The target, a bacterial DsrE/DsrF/DsrH-like protein: MKKVALFVFNDDPMCFTHVLLNTLDMHERGYNVQVVLEGEATKLLPGLENEKTATYEMWRKVIDQKLVAGVCRACSKQMGTQASAQKQGLGLLDDMSGHPSFAGFRDQDYEILVF

The starting antibody Fv: VH: EVKLHQSGAELVNPGASVKISCKAPGYSLTFLFMEWVKQRPGHGLEWIGEIIHIIDAINYNEKFKDKATFTADTSSNTAYMQLSSLTSDDSAVYYCAKDFFAYWGQGTTVTVSS VL: DIELTQSPSSMYASLGERVTITCKASQDIGNYLNWFQQKPGKSPKTLIYHANRLLDGVPSRFSGSGSGQDYSLIISSLEFEDMGIYYCLQLYDKPFTFGGGTKLELK

Modelled complex:
Amino acid sequence: MKKVALFVFNDDPMCFTHVLLNTLDMHERGYNVQVVLEGEATKLLPGLENEKTATYEMWRKVIDQKLVAGVCRACSKQMGTQASAQKQGLGLLDDMSGHPSFAGFRDQDYEILVF
Amino acid sequence: EVKLHQSGAELVNPGASVKISCKAPGYSLTFLFMEWVKQRPGHGLEWIGEIIHIIDAINYNEKFKDKATFTADTSSNTAYMQLSSLTSDDSAVYYCAKDFFAYWGQGTTVTVSS
Amino acid sequence: DIELTQSPSSMYASLGERVTITCKASQDIGNYLNWFQQKPGKSPKTLIYHANRLLDGVPSRFSGSGSGQDYSLIISSLEFEDMGIYYCLQLYDKPFTFGGGTKLELK
Repeated sequence: MKKVALFVFNDDPMCFTHVLLNTLDMHERGYNVQVVLEGEATKLLPGLENEKTATYEMWRKVIDQKLVAGVCRACSKQMGTQASAQKQGLGLLDDMSGHPSFAGFRDQDYEILVF
Repeated sequence: EVKLHQSGAELVNPGASVKISCKAPGYSLTFLFMEWVKQRPGHGLEWIGEIIHIIDAINYNEKFKDKATFTADTSSNTAYMQLSSLTSDDSAVYYCAKDFFAYWGQGTTVTVSS
Repeated sequence: DIELTQSPSSMYASLGERVTITCKASQDIGNYLNWFQQKPGKSPKTLIYHANRLLDGVPSRFSGSGSGQDYSLIISSLEFEDMGIYYCLQLYDKPFTFGGGTKLELK
């Protein structure tokens, strides 16, 4: 089974839409795929609460299928979006000084893609 | 570069239907996320709705839910919008757009005759 | 529905002039705002997405700014090919809505 972790640093909503499309496509093809929200991308979280926003339905499906590993604890705190992550039921990742570790995922045989 | 190609202009009778196509060559239908827009002088631009193929979602602007029907053909990577029960108010240029309206089709002029 | 109010509705400007067009939303739209240009008889061409991101292939004289409810499109030095109508569009809340447009003509 192919294992892929998509680490999203960019707060570009068009880029994020393609992350969601690829996540759903990989999942449908039988991949083990996980999304990690990092850095500036944690700013996307409040907009994703809005069920009328352009990306909501894809985001909701990704969450419902349990394809989000989590959100960077330190980055979401710095960006002021940590409460939004928690409100949406997303885990906070902090195993590397408050940040999610690439190595932690690599040790579990995930290929890392960075956005 | 993304290029969207729409079907040609239509001259139709009141009460008829018309089907507008929008094709994105070189893209899998899996990534089909298509927006539809109406443009009329004096009424500006109006969002008709969208089809999001990967999640089997179709969202209509309430104003157009009884007017427009969206479909897609996976074998030709083509999205369609059908407009029904045409009246003079439906005479407009219709656009498809993709990727948060980053890329637009060339437009399809629909003229409803009297 | 979110209303977008563009100002001015029309304007004349000279080649080389700095042009600013504004778009005011009826509520905070979180930078979910695009700018596009439409020339007479042509289809729309998107210039700016997410308030301030330049779409690939768009000249660097175009830029976007703003946040919350207040957004601007800036042309740093007007060129002949920049004539047309400029629209803003919000993608924050469905139904997605458009500004009324700003017609830009050369003096």

The target site combines a hydrophobic helical patch (M14, L21, L24, M58), an acidic loop (D11, D12) and a loop from N50 to T55. Numbering runs sequentially along each chain, not by an antibody scheme. Every structure and binding outcome here comes from computation rather than experiment.

## Variant 1

Light-chain R53 forms a salt bridge with target D11, while light-chain Y32 and heavy-chain A102 only graze the target. Would light-chain R53Q and Y32V with heavy-chain A102N strengthen the grip?

Result: No, the predicted grip weakens. No reliable pose emerges, so the lost positive charge is only one possible cause.

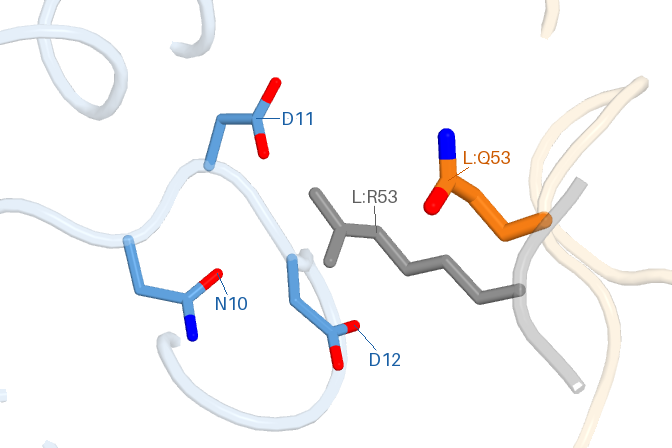
Light-chain R53Q, with the old side chain gray, the new one orange, and target N10, D11 and D12 blue. Dashes in these pictures mark polar contacts in a single prediction; the text follows the consensus of the predictions, so the two can differ.

## Variant 2

Heavy-chain A102 brushes target M14. Is A102V alone predicted to give a better binder?

Result: No, predicted worse. There may be little room for a branched side chain, but the pose is too uncertain to tell.

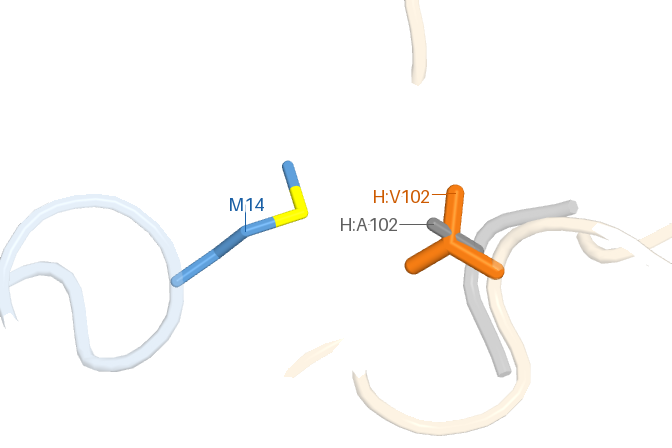
Heavy-chain A102V beside target M14.

## Variant 3

Light-chain N31 has no stable target contact. Which way does affinity move with N31R?

Result: Upward in the prediction, and N31R is kept. The arginine makes no stable contact either, but light-chain L91 and Y92 gain backbone hydrogen bonds to target A54 and T53, and heavy-chain I54 meets target D25. Attraction to the nearby acidic loop may help seat the light chain.

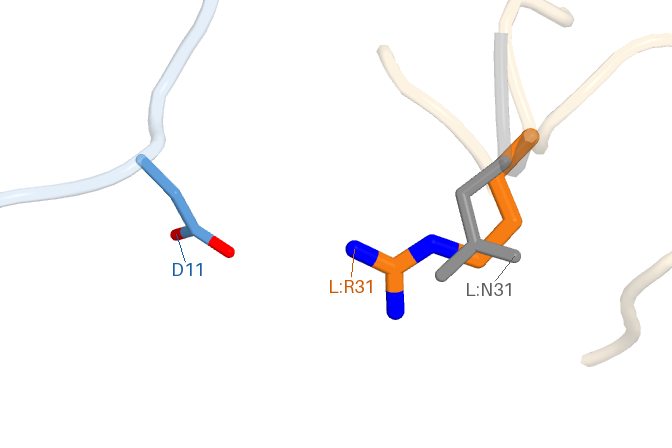
Light-chain N31R near target D11.

## Variant 4

Light-chain Y49 hydrogen-bonds to target D12 and rests against M14. Heavy-chain N59 hydrogen-bonds to target E57, while heavy-chain L29 has no lasting contact. Would light-chain Y49R with heavy-chain L29I and N59S tighten binding?

Result: No, predicted binding is far weaker than in the best design so far, with no dependable pose. Two hydrogen-bonding residues change together, so neither can be singled out.

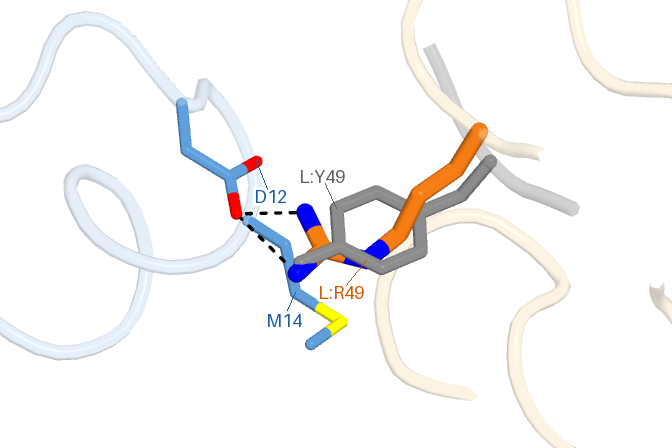
Light-chain Y49R beside target D12 and M14.

## Variant 5

Heavy-chain M34 lies off the interface. Is the M34I variant predicted to bind better?

Result: No, predicted comparable, so methionine stays. Light-chain L91 loses its backbone bond to target A54, at little apparent cost.

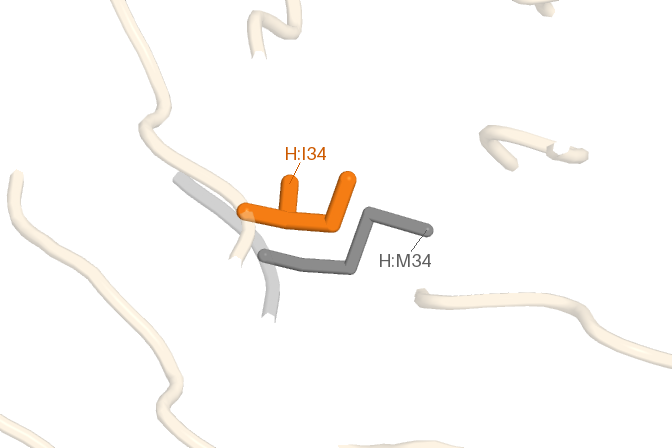
Heavy-chain M34I, with no target residue close enough to draw.

## Variant 6

Heavy-chain F33 contacts target T17 and M58. Heavy-chain I55 lies against target E57, M58 and K61, and heavy-chain A57 grazes that same E57. Where does affinity go with F33Y, I55L and A57V?

Result: Predicted affinity rises, and all three carry forward. Each keeps its contacts, and Y33 adds a hydrogen bond to the backbone of target A54. That hydroxyl may help, but its effect is not isolated.

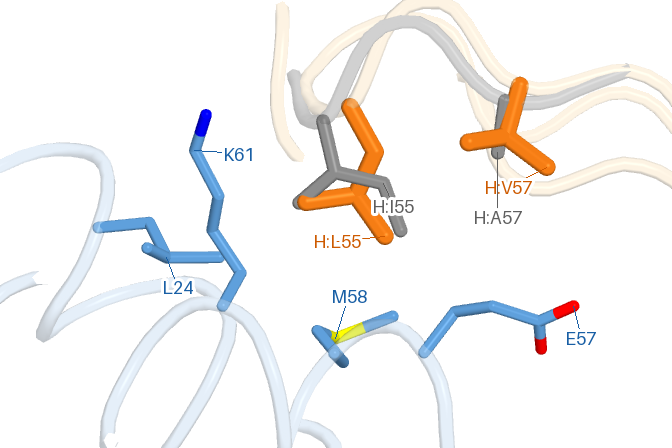
Heavy-chain I55L and A57V with target L24, E57, M58 and K61.

## Variant 7

Heavy-chain T30 touches target D25, and heavy-chain D99 contacts target M14 and H18. Light-chain D93 hydrogen-bonds to target N50. Would heavy-chain T30S and D99Y with light-chain D93M strengthen the grip?

Result: No, the modelled grip is far weaker. Y99 preserves the old contacts, but S30 disengages, and light-chain positions 91 to 93 lose hydrogen bonds to target N50 and A54. Methionine cannot replace aspartate's polar bonding, which may contribute.

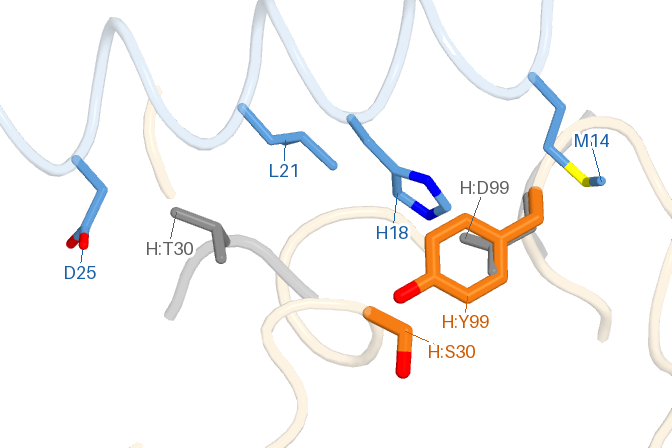
Heavy-chain D99Y and T30S with target M14, H18, L21 and D25.

## Variant 8

Light-chain Y92 leans on target N50 and makes backbone hydrogen bonds with N50 and T53. Is Y92Q predicted to give the better binder?

Result: No, predicted far worse. Glutamine only skims the loop, and light-chain L91 and R31 lose their links to target A54 and D11. The ring probably holds the neighboring backbone in position for bonding.

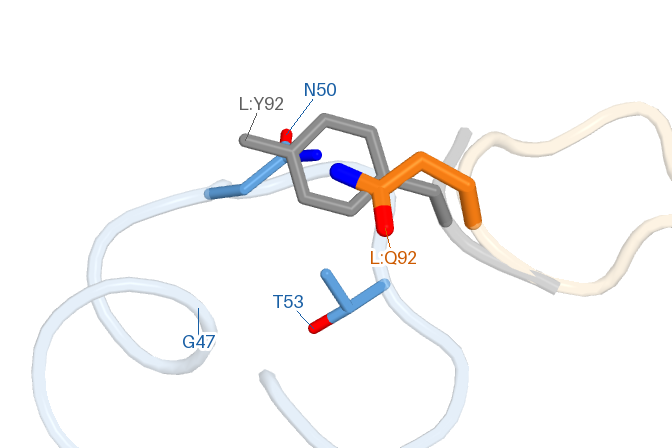
Light-chain Y92Q with target G47, N50 and T53.

## Variant 9

Light-chain Y32 lightly touches target L44, G47, T53 and T55. Which way does affinity move with Y32F?

Result: Sharply downward in the prediction, with no trustworthy pose. Only a hydroxyl is removed, suggesting a polar role that these faint contacts do not explain.

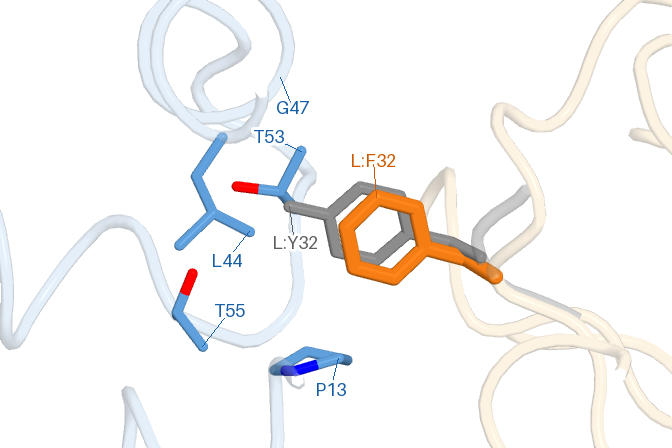
Light-chain Y32F among target P13, L44, G47, T53 and T55.

## Variant 10

Heavy-chain F100 sits against target P13, M14 and A54, and heavy-chain A102 grazes that M14. The backbone of light-chain L91 bonds to target T53 and A54. Would heavy-chain F100G and A102Y with light-chain L91I strengthen binding?

Result: No, computed binding weakens greatly. Y102 reaches target M14, but G100 loses contact and I91 touches target A54 without the hydrogen bonds. A cavity left by the phenyl ring is a plausible contributor.

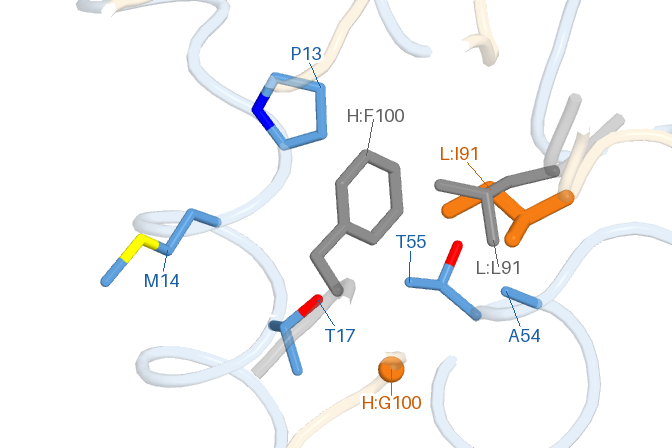
Heavy-chain F100G and light-chain L91I with target P13, M14, T17, A54 and T55.

## Variant 11

Heavy-chain L55 contacts target E57, M58 and K61. Is the reversion L55I predicted to bind better?

Result: Yes, predicted better, and it becomes the best design so far. Isoleucine also reaches target L24, and heavy-chain I52 gains contact with target M58, suggesting a closer fit. The gain in variant 6 therefore probably comes from F33Y, A57V or both.

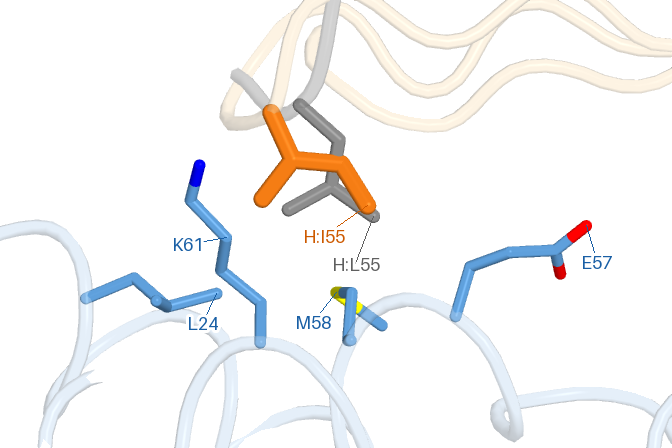
Heavy-chain L55I with target L24, E57, M58 and K61.

## Variant 12

Heavy-chain T30 now rests on target H18. Where does affinity move with T30N?

Result: Predicted affinity stays about level, and threonine remains. Asparagine hydrogen-bonds to target D25 instead, apparently an even trade.

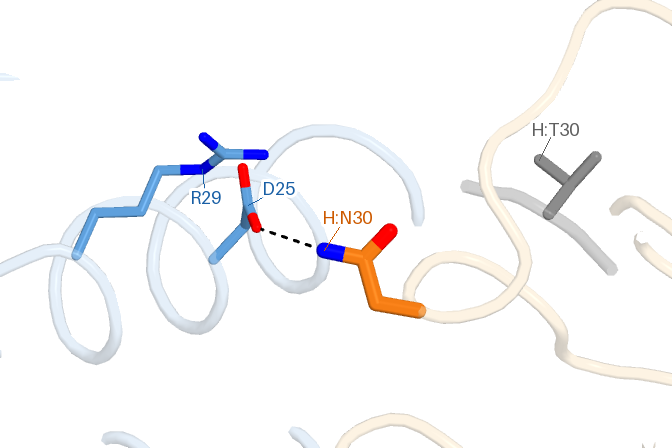
Heavy-chain T30N near target D25 and R29, with the old binder laid onto the new pose.

## Variant 13

Light-chain R53 now forms salt bridges with both target D11 and D12. Would R53D strengthen the grip?

Result: No, the predicted grip is far weaker. Both bridges vanish, and the new carboxylate sits near target D12, where repulsion likely adds to the loss.

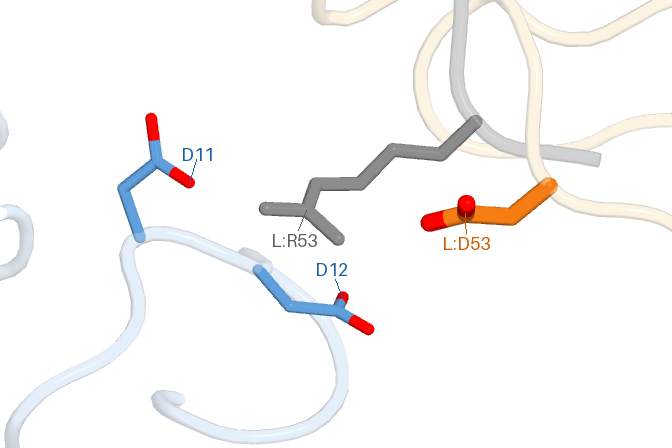
Light-chain R53D beside target D11 and D12.

## Variant 14

Heavy-chain I52 and I54 together cover target L21, L24, E57 and M58, while light-chain R53 pairs with the acidic loop. Are heavy-chain I52L and I54L with light-chain R53Y predicted to improve the binder?

Result: No, predicted worse. Tyrosine hydrogen-bonds to target D11 and the D12 backbone but offers no charge, and both leucines cover less of the target. Either effect could explain the decline.

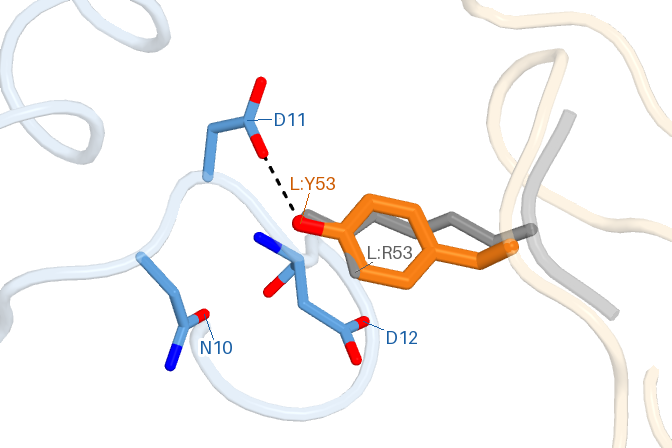
Light-chain R53Y with target N10, D11 and D12.

## Variant 15

Light-chain R53 bridges to target D11 and D12, light-chain L91 bonds to the backbone of target A54, and heavy-chain Y27 has no stable contact. Which way does affinity move with heavy-chain Y27D plus light-chain R53N and L91T?

Result: Steeply downward in the prediction. No reliable pose shows why, though the drop fits the other variants that remove this arginine.

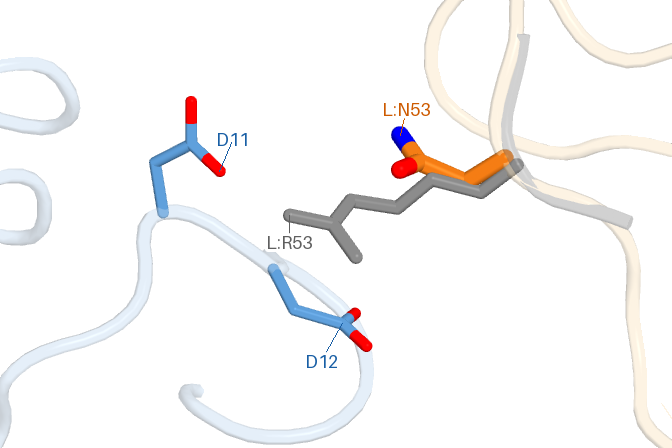
Light-chain R53N near target D11 and D12, with the variant laid onto the earlier design's pose.

## Variant 16

Heavy-chain Y33 contacts target T17 and M58, heavy-chain L29 skims target L21, N22 and D25, and light-chain R31 grazes target D11. Would heavy-chain L29I and Y33F with light-chain R31M tighten binding?

Result: No, modelled binding is far weaker. F33 keeps its packing, but I29 and M31 make no lasting contact, and heavy-chain D99 lets go of target M14 and H18. The damage may be indirect and cannot be assigned to one substitution.

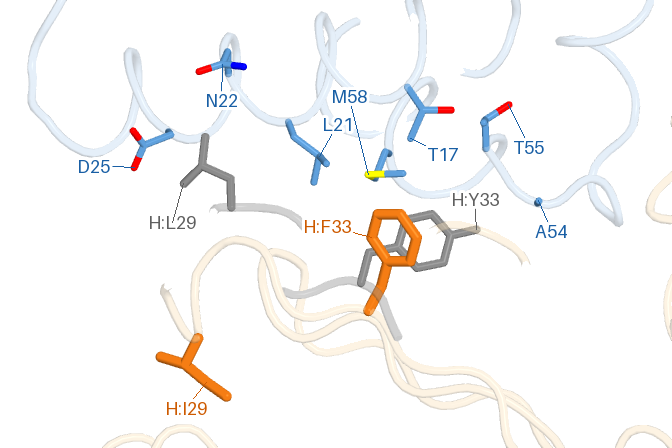
Heavy-chain Y33F and L29I with target T17, L21, N22, D25, A54, T55 and M58.

## What the target wants

The best design overall is variant 11: VH: EVKLHQSGAELVNPGASVKISCKAPGYSLTFLYMEWVKQRPGHGLEWIGEIIHIIDVINYNEKFKDKATFTADTSSNTAYMQLSSLTSDDSAVYYCAKDFFAYWGQGTTVTVSS VL: DIELTQSPSSMYASLGERVTITCKASQDIGRYLNWFQQKPGKSPKTLIYHANRLLDGVPSRFSGSGSGQDYSLIISSLEFEDMGIYYCLQLYDKPFTFGGGTKLELK

It carries heavy-chain F33Y and A57V and light-chain N31R, and is predicted to bind far better than the start.

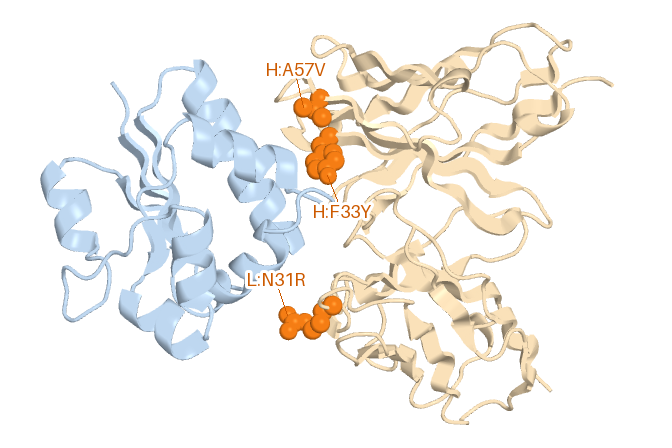
The final complex, with the target pale blue, the binder pale orange and the changed side chains as orange spheres.

At the target's acidic loop, the predictions favor positive charge, with arginine at light-chain 53 and nearby at 31. Along the target's N50 to T55 loop, they favor tyrosines at light-chain 32 and 92 and backbone hydrogen bonds from light-chain 91 to 94.

Against the helices, they favor isoleucine over leucine at heavy-chain 55. Heavy-chain Y33, I52, I54 and F100 also supply packing, though they are tested only in combined substitutions.

The predictions argue against negative charge at light-chain 53, removing the ring at light-chain 92 or the hydroxyl at light-chain 32, and enlarging heavy-chain A102. Even residues with faint contacts may tolerate little change.